# Nanobody mutations at the helical face of an ACB domain

The nanobody covered a mostly helical surface on its target, an ACB domain-containing protein from Apocrita. Helices from the two ends of the target sequence formed this site, which combined a hydrophobic patch with exposed acidic side chains. All structures and binding effects described here came from computation, not experiment.

Target sequence: MSLDQEFEQAAEYLKSLTKRPSKDEFLELYALFKQATIGDVNTDCPALFDLKGQAKWSRWNSKKGISKDKAKESYIAYTMGLLATYK

Starting nanobody: EVQLVESGGGLVQPGGSLRLSCAASDYLFSRSTMGWYRQAPGKGREFVAAISKQSVPVYADSVKGRFTISRDNSKNTVYLQMNSLRAEDTAVYYCAALDLSPRVRLYWGQGTQVTVSS

This is the structural model for those sequences.
Amino acid sequence: MSLDQEFEQAAEYLKSLTKRPSKDEFLELYALFKQATIGDVNTDCPALFDLKGQAKWSRWNSKKGISKDKAKESYIAYTMGLLATYK
Amino acid sequence: EVQLVESGGGLVQPGGSLRLSCAASDYLFSRSTMGWYRQAPGKGREFVAAISKQSVPVYADSVKGRFTISRDNSKNTVYLQMNSLRAEDTAVYYCAALDLSPRVRLYWGQGTQVTVSS
Repeated sequence: MSLDQEFEQAAEYLKSLTKRPSKDEFLELYALFKQATIGDVNTDCPALFDLKGQAKWSRWNSKKGISKDKAKESYIAYTMGLLATYK
Repeated sequence: EVQLVESGGGLVQPGGSLRLSCAASDYLFSRSTMGWYRQAPGKGREFVAAISKQSVPVYADSVKGRFTISRDNSKNTVYLQMNSLRAEDTAVYYCAALDLSPRVRLYWGQGTQVTVSS
């Protein structure tokens, strides 16, 4: 199974979880997914009053320099961390 | 059939070190992200660390800087090096394997006890 196929399978499986991840876990998943699919952050930092947007952007920005393939591997490994908690 | 076997648990003093090992079948290991979870008495099972097939690790915040996960693909074995151990690290440690193909499966070992006590 290719890395791309495994990444897609992990992302699809997370949609089926019966409980929601914590805010920090959601931010990490979001950031790894963006780094895996787009790469380095390519948008401007959101307006200061947009606290949710600021948090998402900042977490994605913290992944800058990680290759798309490494981000996919990290996403898959992080998914394992969520399974025992939320499945 | 047992597919994951943990070893290396025991009693250790605070500040000490232990290395856990988990051996898996060749088929399961080669397909899987490997990981470690722990369960303290009266608590739910907690994620500790995972390592991808390409040796990319992820750690829980509570263990970053103290624990190191590694895998030796030639021995079908994943390791957890635990340093600077604390009383709160006391738990049964479970090896786990995540196989995503063709469908998601999570396999568990039987667990090995780690006790950190004076």

Numbering is sequential along each chain and follows no antibody scheme. At the start, the binder's CDR2 lay beside target E6 and E73, its framework covered target M80, G81 and A84, and its CDR3 reached from target L83 to Q9 and Y13. Every mutation was made in the binder, and each trial was built on and compared with the best design so far, called the current lead.

## Trial 1: L100T

L100T replaced a CDR3 leucine that touched target E6 and Q9 and hydrogen-bonded to Q9 through its backbone. Predicted affinity fell. The variant could not be placed reliably on the target, perhaps because the shorter, more polar threonine covered less surface.

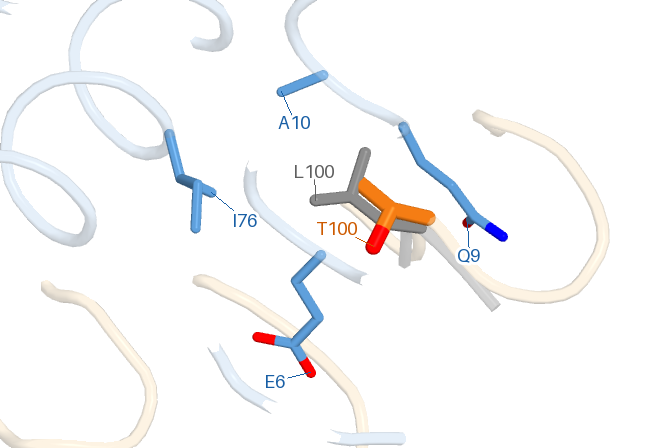
L100T near target E6, Q9, A10 and I76, with the old side chain gray, the new one orange and target residues blue. The close-ups each come from a single predicted structure, whose polar contacts are dashed; the text follows the consensus of the predictions, so the two can differ.

## Trial 2: G35S, S101T and R103K

Binder S101 rested against target M1, while binder G35 and R103 only grazed target M80 and Q9, respectively. With G35S, S101T and R103K together, predicted binding was weaker. No dependable complex emerged, and the loss could not be assigned to one mutation.

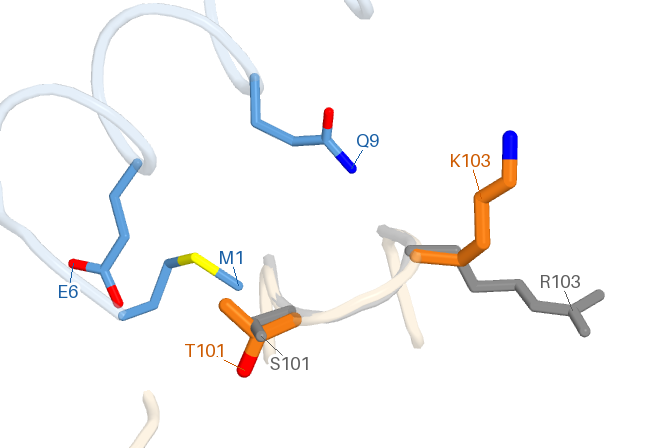
S101T and R103K overlaid on the earlier pose, near target M1, E6 and Q9.

## Trial 3: L98F, S101G and R103K

L98F enlarged a CDR3 residue lying against target M80 and L83, while S101G and R103K altered positions near target M1 and Q9. The combination lowered predicted affinity and left the binding geometry uncertain. A bulky ring or a more flexible loop might have been responsible.

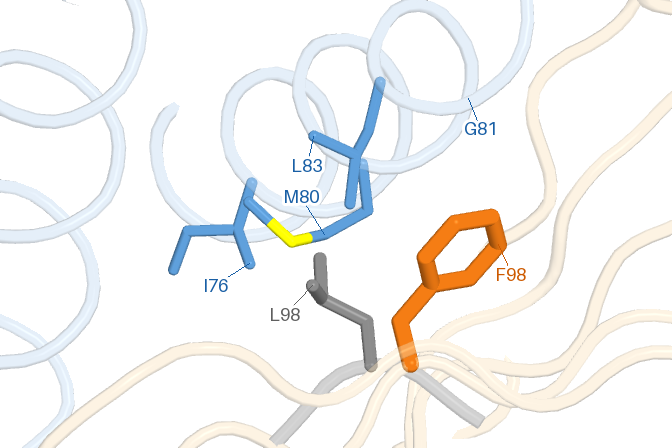
L98F beside target I76, M80, G81 and L83.

## Trial 4: R31L, L98F and P102V

R31L removed an arginine that brushed target E6, L98F again changed the leucine on target M80 and L83, and P102V replaced a proline whose backbone bonded to target Q9. Predicted binding weakened, and no clear placement was found. Both phenylalanine variants had fared poorly, but neither isolated L98F.

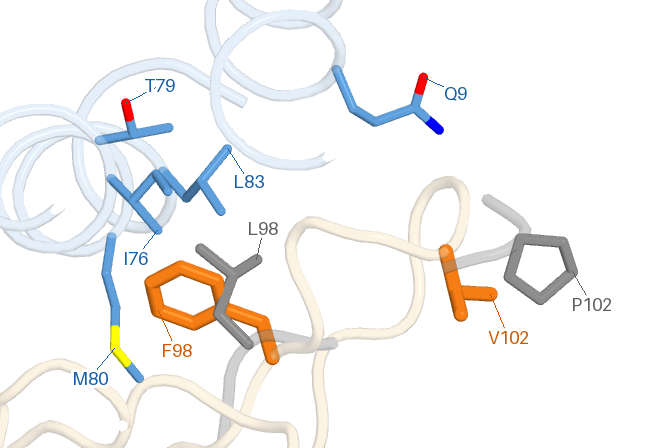
L98F and P102V overlaid on the earlier pose, near target Q9, I76, M80 and L83.

## Trial 5: S101A

S101A took the hydroxyl off the CDR3 serine touching target M1. Predicted affinity was essentially unchanged, and the mutation was not kept. Alanine made the same contact, suggesting that the hydroxyl contributed little.

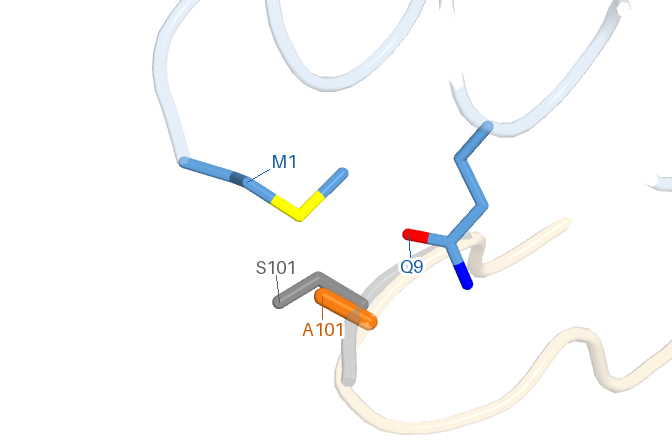
S101A with target M1 and Q9.

## Trial 6: V56S

V56S put a small polar residue where a CDR2 valine had leaned on target E73 and S74. Predicted binding stayed about the same, so the current lead kept its valine. The new serine hydrogen-bonded to target E73 while binder S52 lost its own bond to that residue, apparently an even trade.

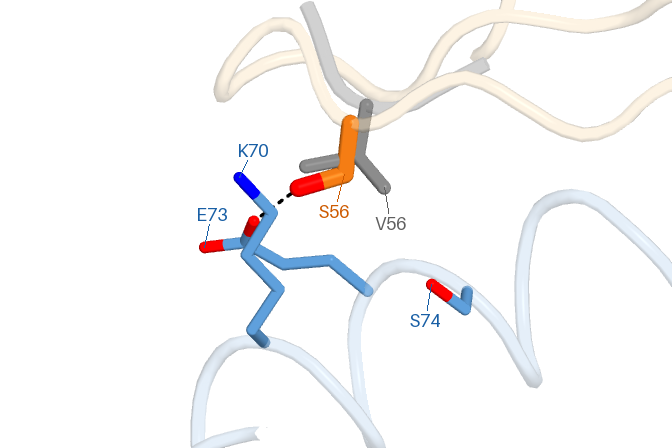
V56S beside target K70, E73 and S74.

## Trial 7: T33I

In CDR1, T33I enlarged a threonine seated against target A77 and M80. Predicted affinity dropped. No trustworthy arrangement was obtained, possibly because isoleucine was too large to sit so close to the helix.

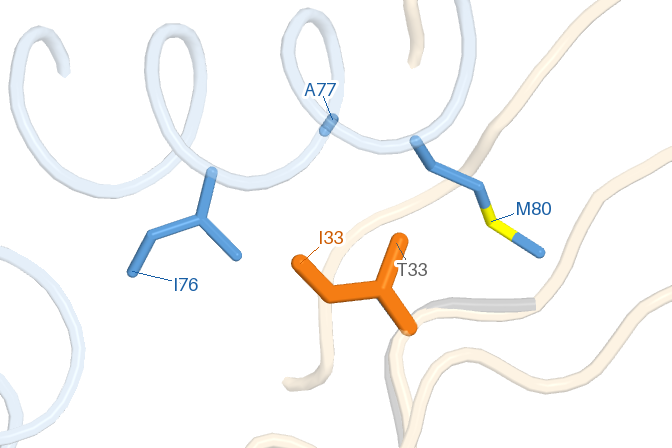
T33I overlaid on the earlier pose, with target I76, A77 and M80.

## Trial 8: G35T, K53S and L100V

G35T added a side chain near target M80, K53S replaced a lysine salt-bridged to target E6, and L100V shortened the leucine on target E6 and Q9. Binding was predicted to be weaker, with the complex poorly defined. Losing the charge pair was one plausible cause, though any of the three could have contributed.

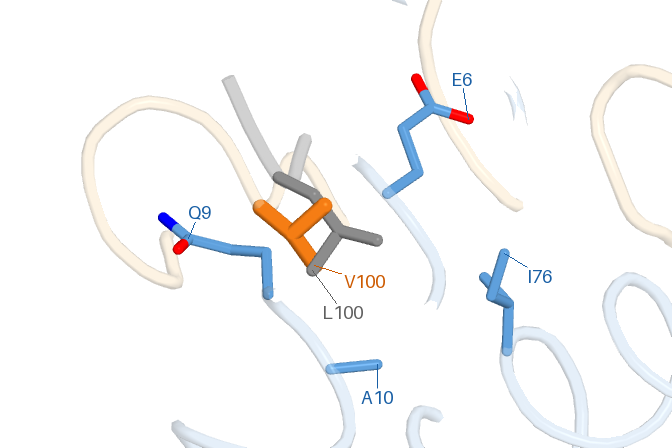
L100V overlaid on the earlier pose, near target E6, Q9, A10 and I76.

## Trial 9: T33E

T33E exchanged the threonine on target A77 and M80 for glutamate. Predicted affinity fell, and the nanobody's position became uncertain. A longer, charged side chain probably suited this nonpolar patch badly, since burying a carboxylate strips it of water.

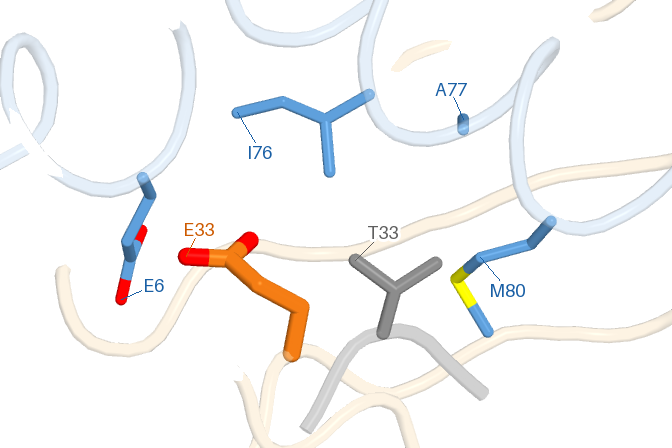
T33E with target E6, I76, A77 and M80.

## Trial 10: A50I

A50I added hydrophobic bulk to a CDR2 alanine in contact with target A77. The result was weaker predicted binding, without a reliable structure. The two alanines may already have filled the space between the proteins.

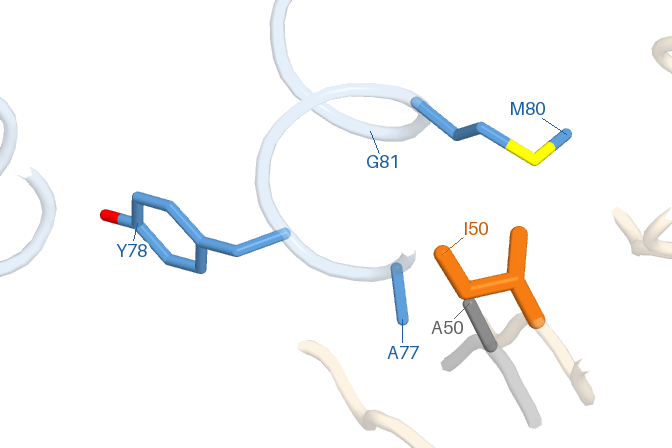
A50I beside target A77, Y78, M80 and G81.

## Trial 11: A96M

At the base of CDR3, A96M lengthened a residue that scarcely reached target M80. Predicted affinity declined. Crowding was a possible reason, but the modelled complex was too uncertain to show it.

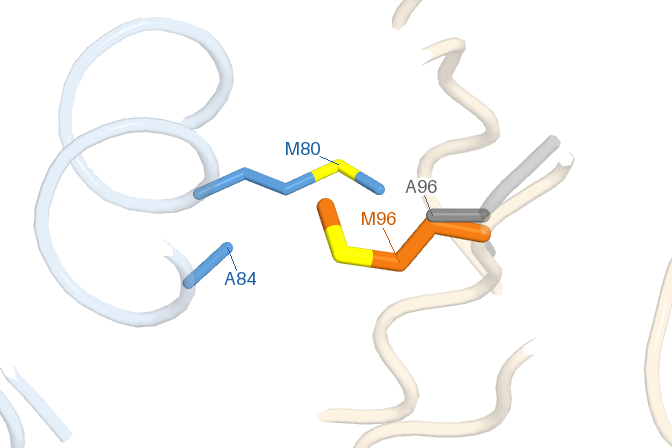
A96M with target M80 and A84.

## Trial 12: S52F

S52F replaced the CDR2 serine that touched and hydrogen-bonded to target E73. Predicted binding was weaker, and no convincing fit emerged. Because trial 6 had tolerated losing this serine's bond, the ring's bulk seemed the likelier problem.

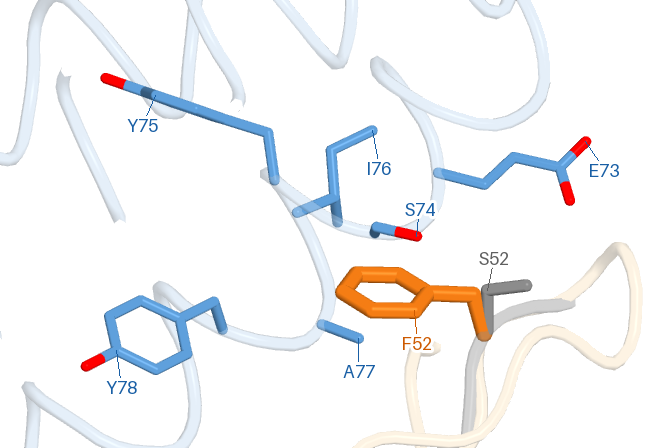
S52F overlaid on the earlier pose, along target E73 to Y78.

## Trial 13: Q54R

Q54R changed a CDR2 glutamine lying against target E73. Predicted affinity rose, and this variant replaced the starting design as the current lead. Arginine kept the contact and added a salt bridge to target E73, while binder V56 gained contact with target K70. A positive charge likely complemented this acidic part of the site.

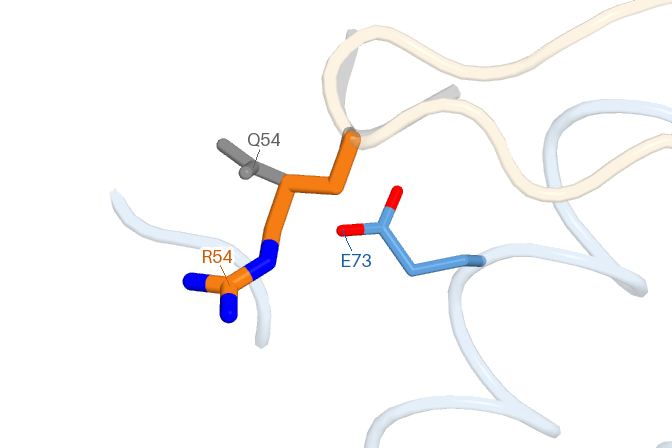
Q54R beside target E73.

## Trial 14: L98M

L98M substituted methionine for the CDR3 leucine on target M80 and L83. Predicted binding was stronger, and L98M joined Q54R in the current lead.

Methionine lay against target I76 and M80, and the backbones of binder P102 and V104 gained hydrogen bonds to target Y13. In exchange, binder L100 lost its backbone bond to target Q9, binder V104 left that glutamine, and binder Y37 lost its packing with target M80. The flexible, unbranched side chain may have let CDR3 settle toward the target's tyrosine.

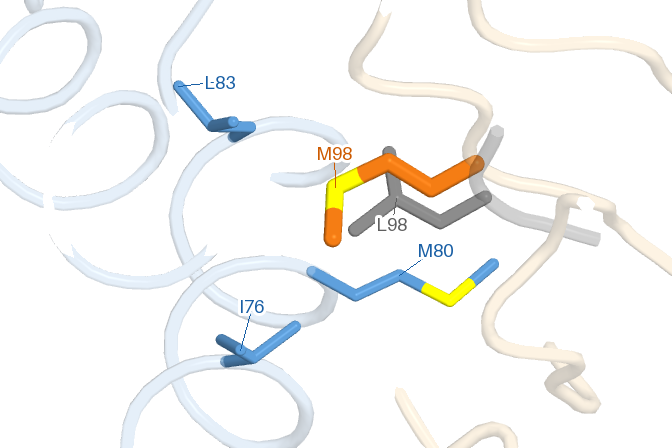
L98M with target I76, M80 and L83.

## Trial 15: T33V, D99P and P102G

T33V changed the threonine on target A77 and M80, D99P replaced an aspartate with no consistent target partner, and P102G removed a proline whose backbone bonded to target Y13. Predicted affinity rose sharply, and all three mutations were carried forward.

Binder V33 and G102 kept their predecessors' contacts, while P99 added a backbone hydrogen bond to target Y13. Binder M98 now also reached target Y13 and L83, and binder L100 reached target I76. The bond from binder V104 to target Y13 disappeared, as did a contact between binder A50 and target M80.

Valine is nonpolar and, unlike isoleucine or glutamate, about the size of threonine, which may have suited the tight patch. Moving the proline may also have reshaped CDR3 favorably. None of the three was tested alone.

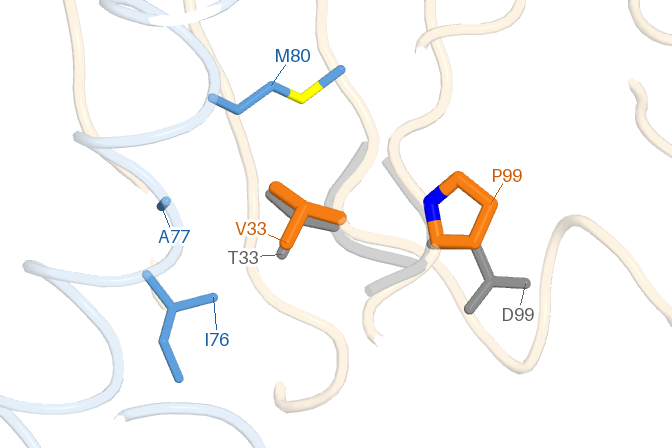
T33V and D99P, with target I76, A77 and M80.

## Trial 16: S52E

S52E put glutamate in place of the serine hydrogen-bonded to target E73. Predicted binding was weaker than for the current lead. The glutamate touched target E73, I76 and A77 but sat near the negative charges of target E6 and E73. Binder R54 lost its salt bridge to target E73 and binder V33 left target A77, although binder A50 regained target M80. Repulsion and added bulk probably outweighed the new contacts.

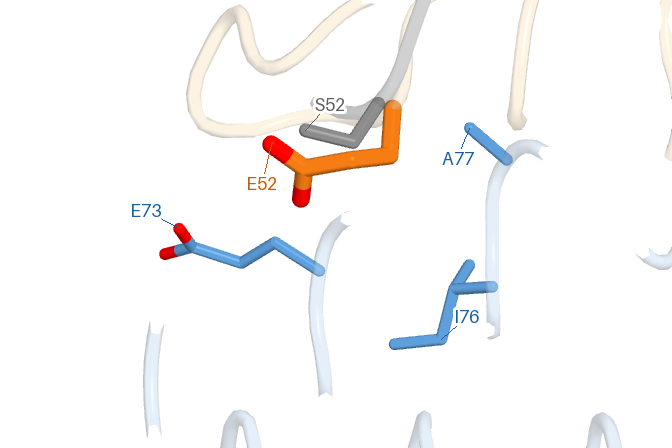
S52E beside target E73, I76 and A77.

## Trial 17: A97I

A97I enlarged a CDR3 alanine that made only glancing contact with target M80. Predicted affinity went down. Isoleucine found no lasting target partner, and although binder L100 reached target M80, binder Y37 lost its bond to that residue's backbone. Binder M98 and P99 also lost their respective packing and hydrogen bond with target Y13, suggesting an indirect disturbance of the loop.

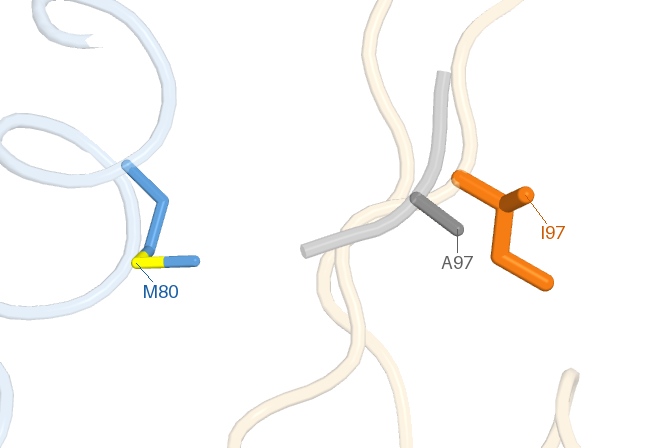
A97I with target M80.

## Trial 18: P99K, S101D and G102L

P99K, S101D and G102L changed three CDR3 residues whose backbones bonded to target Y13. Together they weakened predicted binding. Binder D101 kept its bond, but K99 only skimmed the tyrosine and L102 bonded to target Q9 instead. Binder M98 lost contact with target Y13 and L83, and binder V104 with target L83. The proline and glycine may have supported the loop's shape, though the effects were not separated.

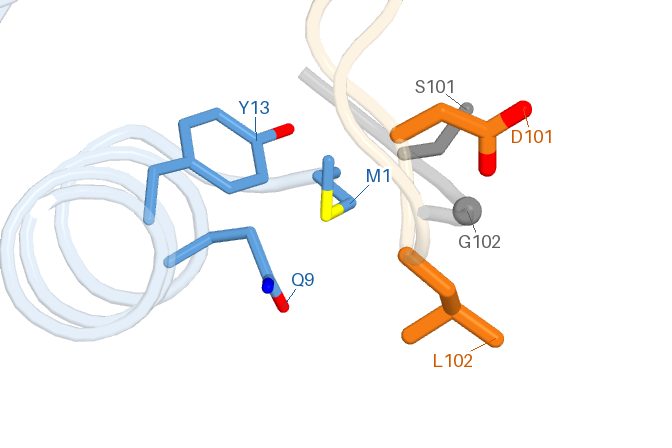
S101D and G102L near target M1, Q9 and Y13.

## Trial 19: R54K

R54K replaced an arginine that by then touched target L3 and E73 and formed salt bridges with target E6 and E73. Predicted affinity held roughly steady, and the current lead retained arginine. Lysine touched target E73 without either bridge, so the contacts alone did not explain the result. Positive charge may have mattered more than a particular pairing.

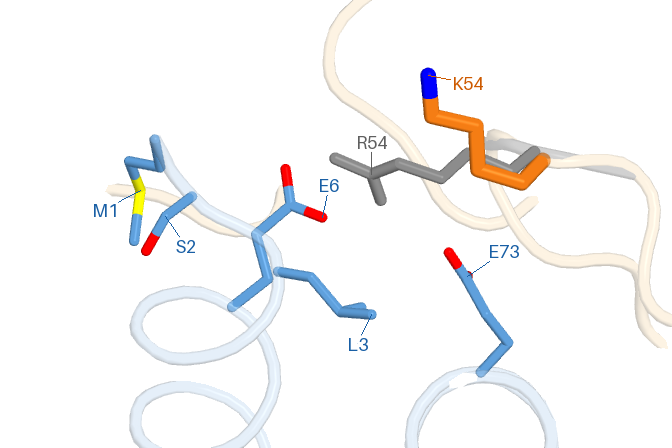
R54K with target M1, L3, E6 and E73.

## The final design: T33V, Q54R, L98M, D99P and P102G

The best design came from trial 15. Its predicted binding was far stronger than that of the starting nanobody, and its interface was modelled with confidence.

Final nanobody: EVQLVESGGGLVQPGGSLRLSCAASDYLFSRSVMGWYRQAPGKGREFVAAISKRSVPVYADSVKGRFTISRDNSKNTVYLQMNSLRAEDTAVYYCAAMPLSGRVRLYWGQGTQVTVSS

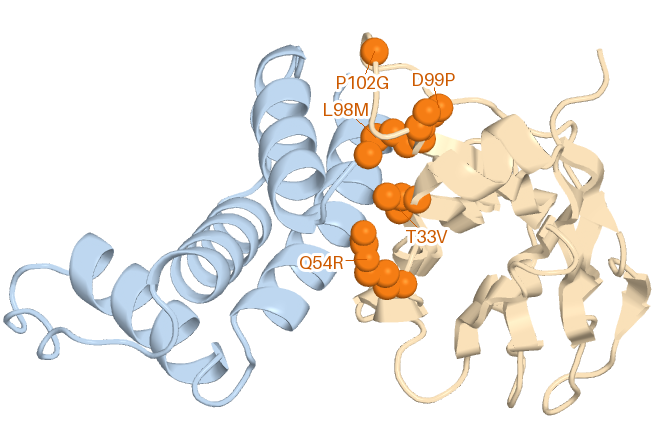
The whole final complex, with the target pale blue, the binder pale orange and side chains that differ from the start as orange spheres.

## What the predictions favored

On the target's hydrophobic patch of I76, A77, M80 and L83, the predictions favored a close fit over added bulk. That meant flexible methionine at binder position 98, alanine at 50 and a residue about the size of valine at 33. Framework Y37 hydrogen-bonded to the target backbone, while binder F47 and W108 covered target G81 and A84, though none of these was varied.

Near target E6 and E73, they favored a positive residue at binder position 54, beside the retained K53, and a small serine at 52. Around target Y13, they favored a CDR3 that offered backbone hydrogen bonds, as the loop with P99 and G102 did, with leucine kept at 100. Binder positions 56 and 101 tolerated the smaller residues tried singly.

The changes to avoid were larger side chains at binder positions 33, 50, 52, 96 and 97, negative charge facing the target's nonpolar patch or its glutamates, and CDR3 mutations that loosened the modelled contacts with target Y13.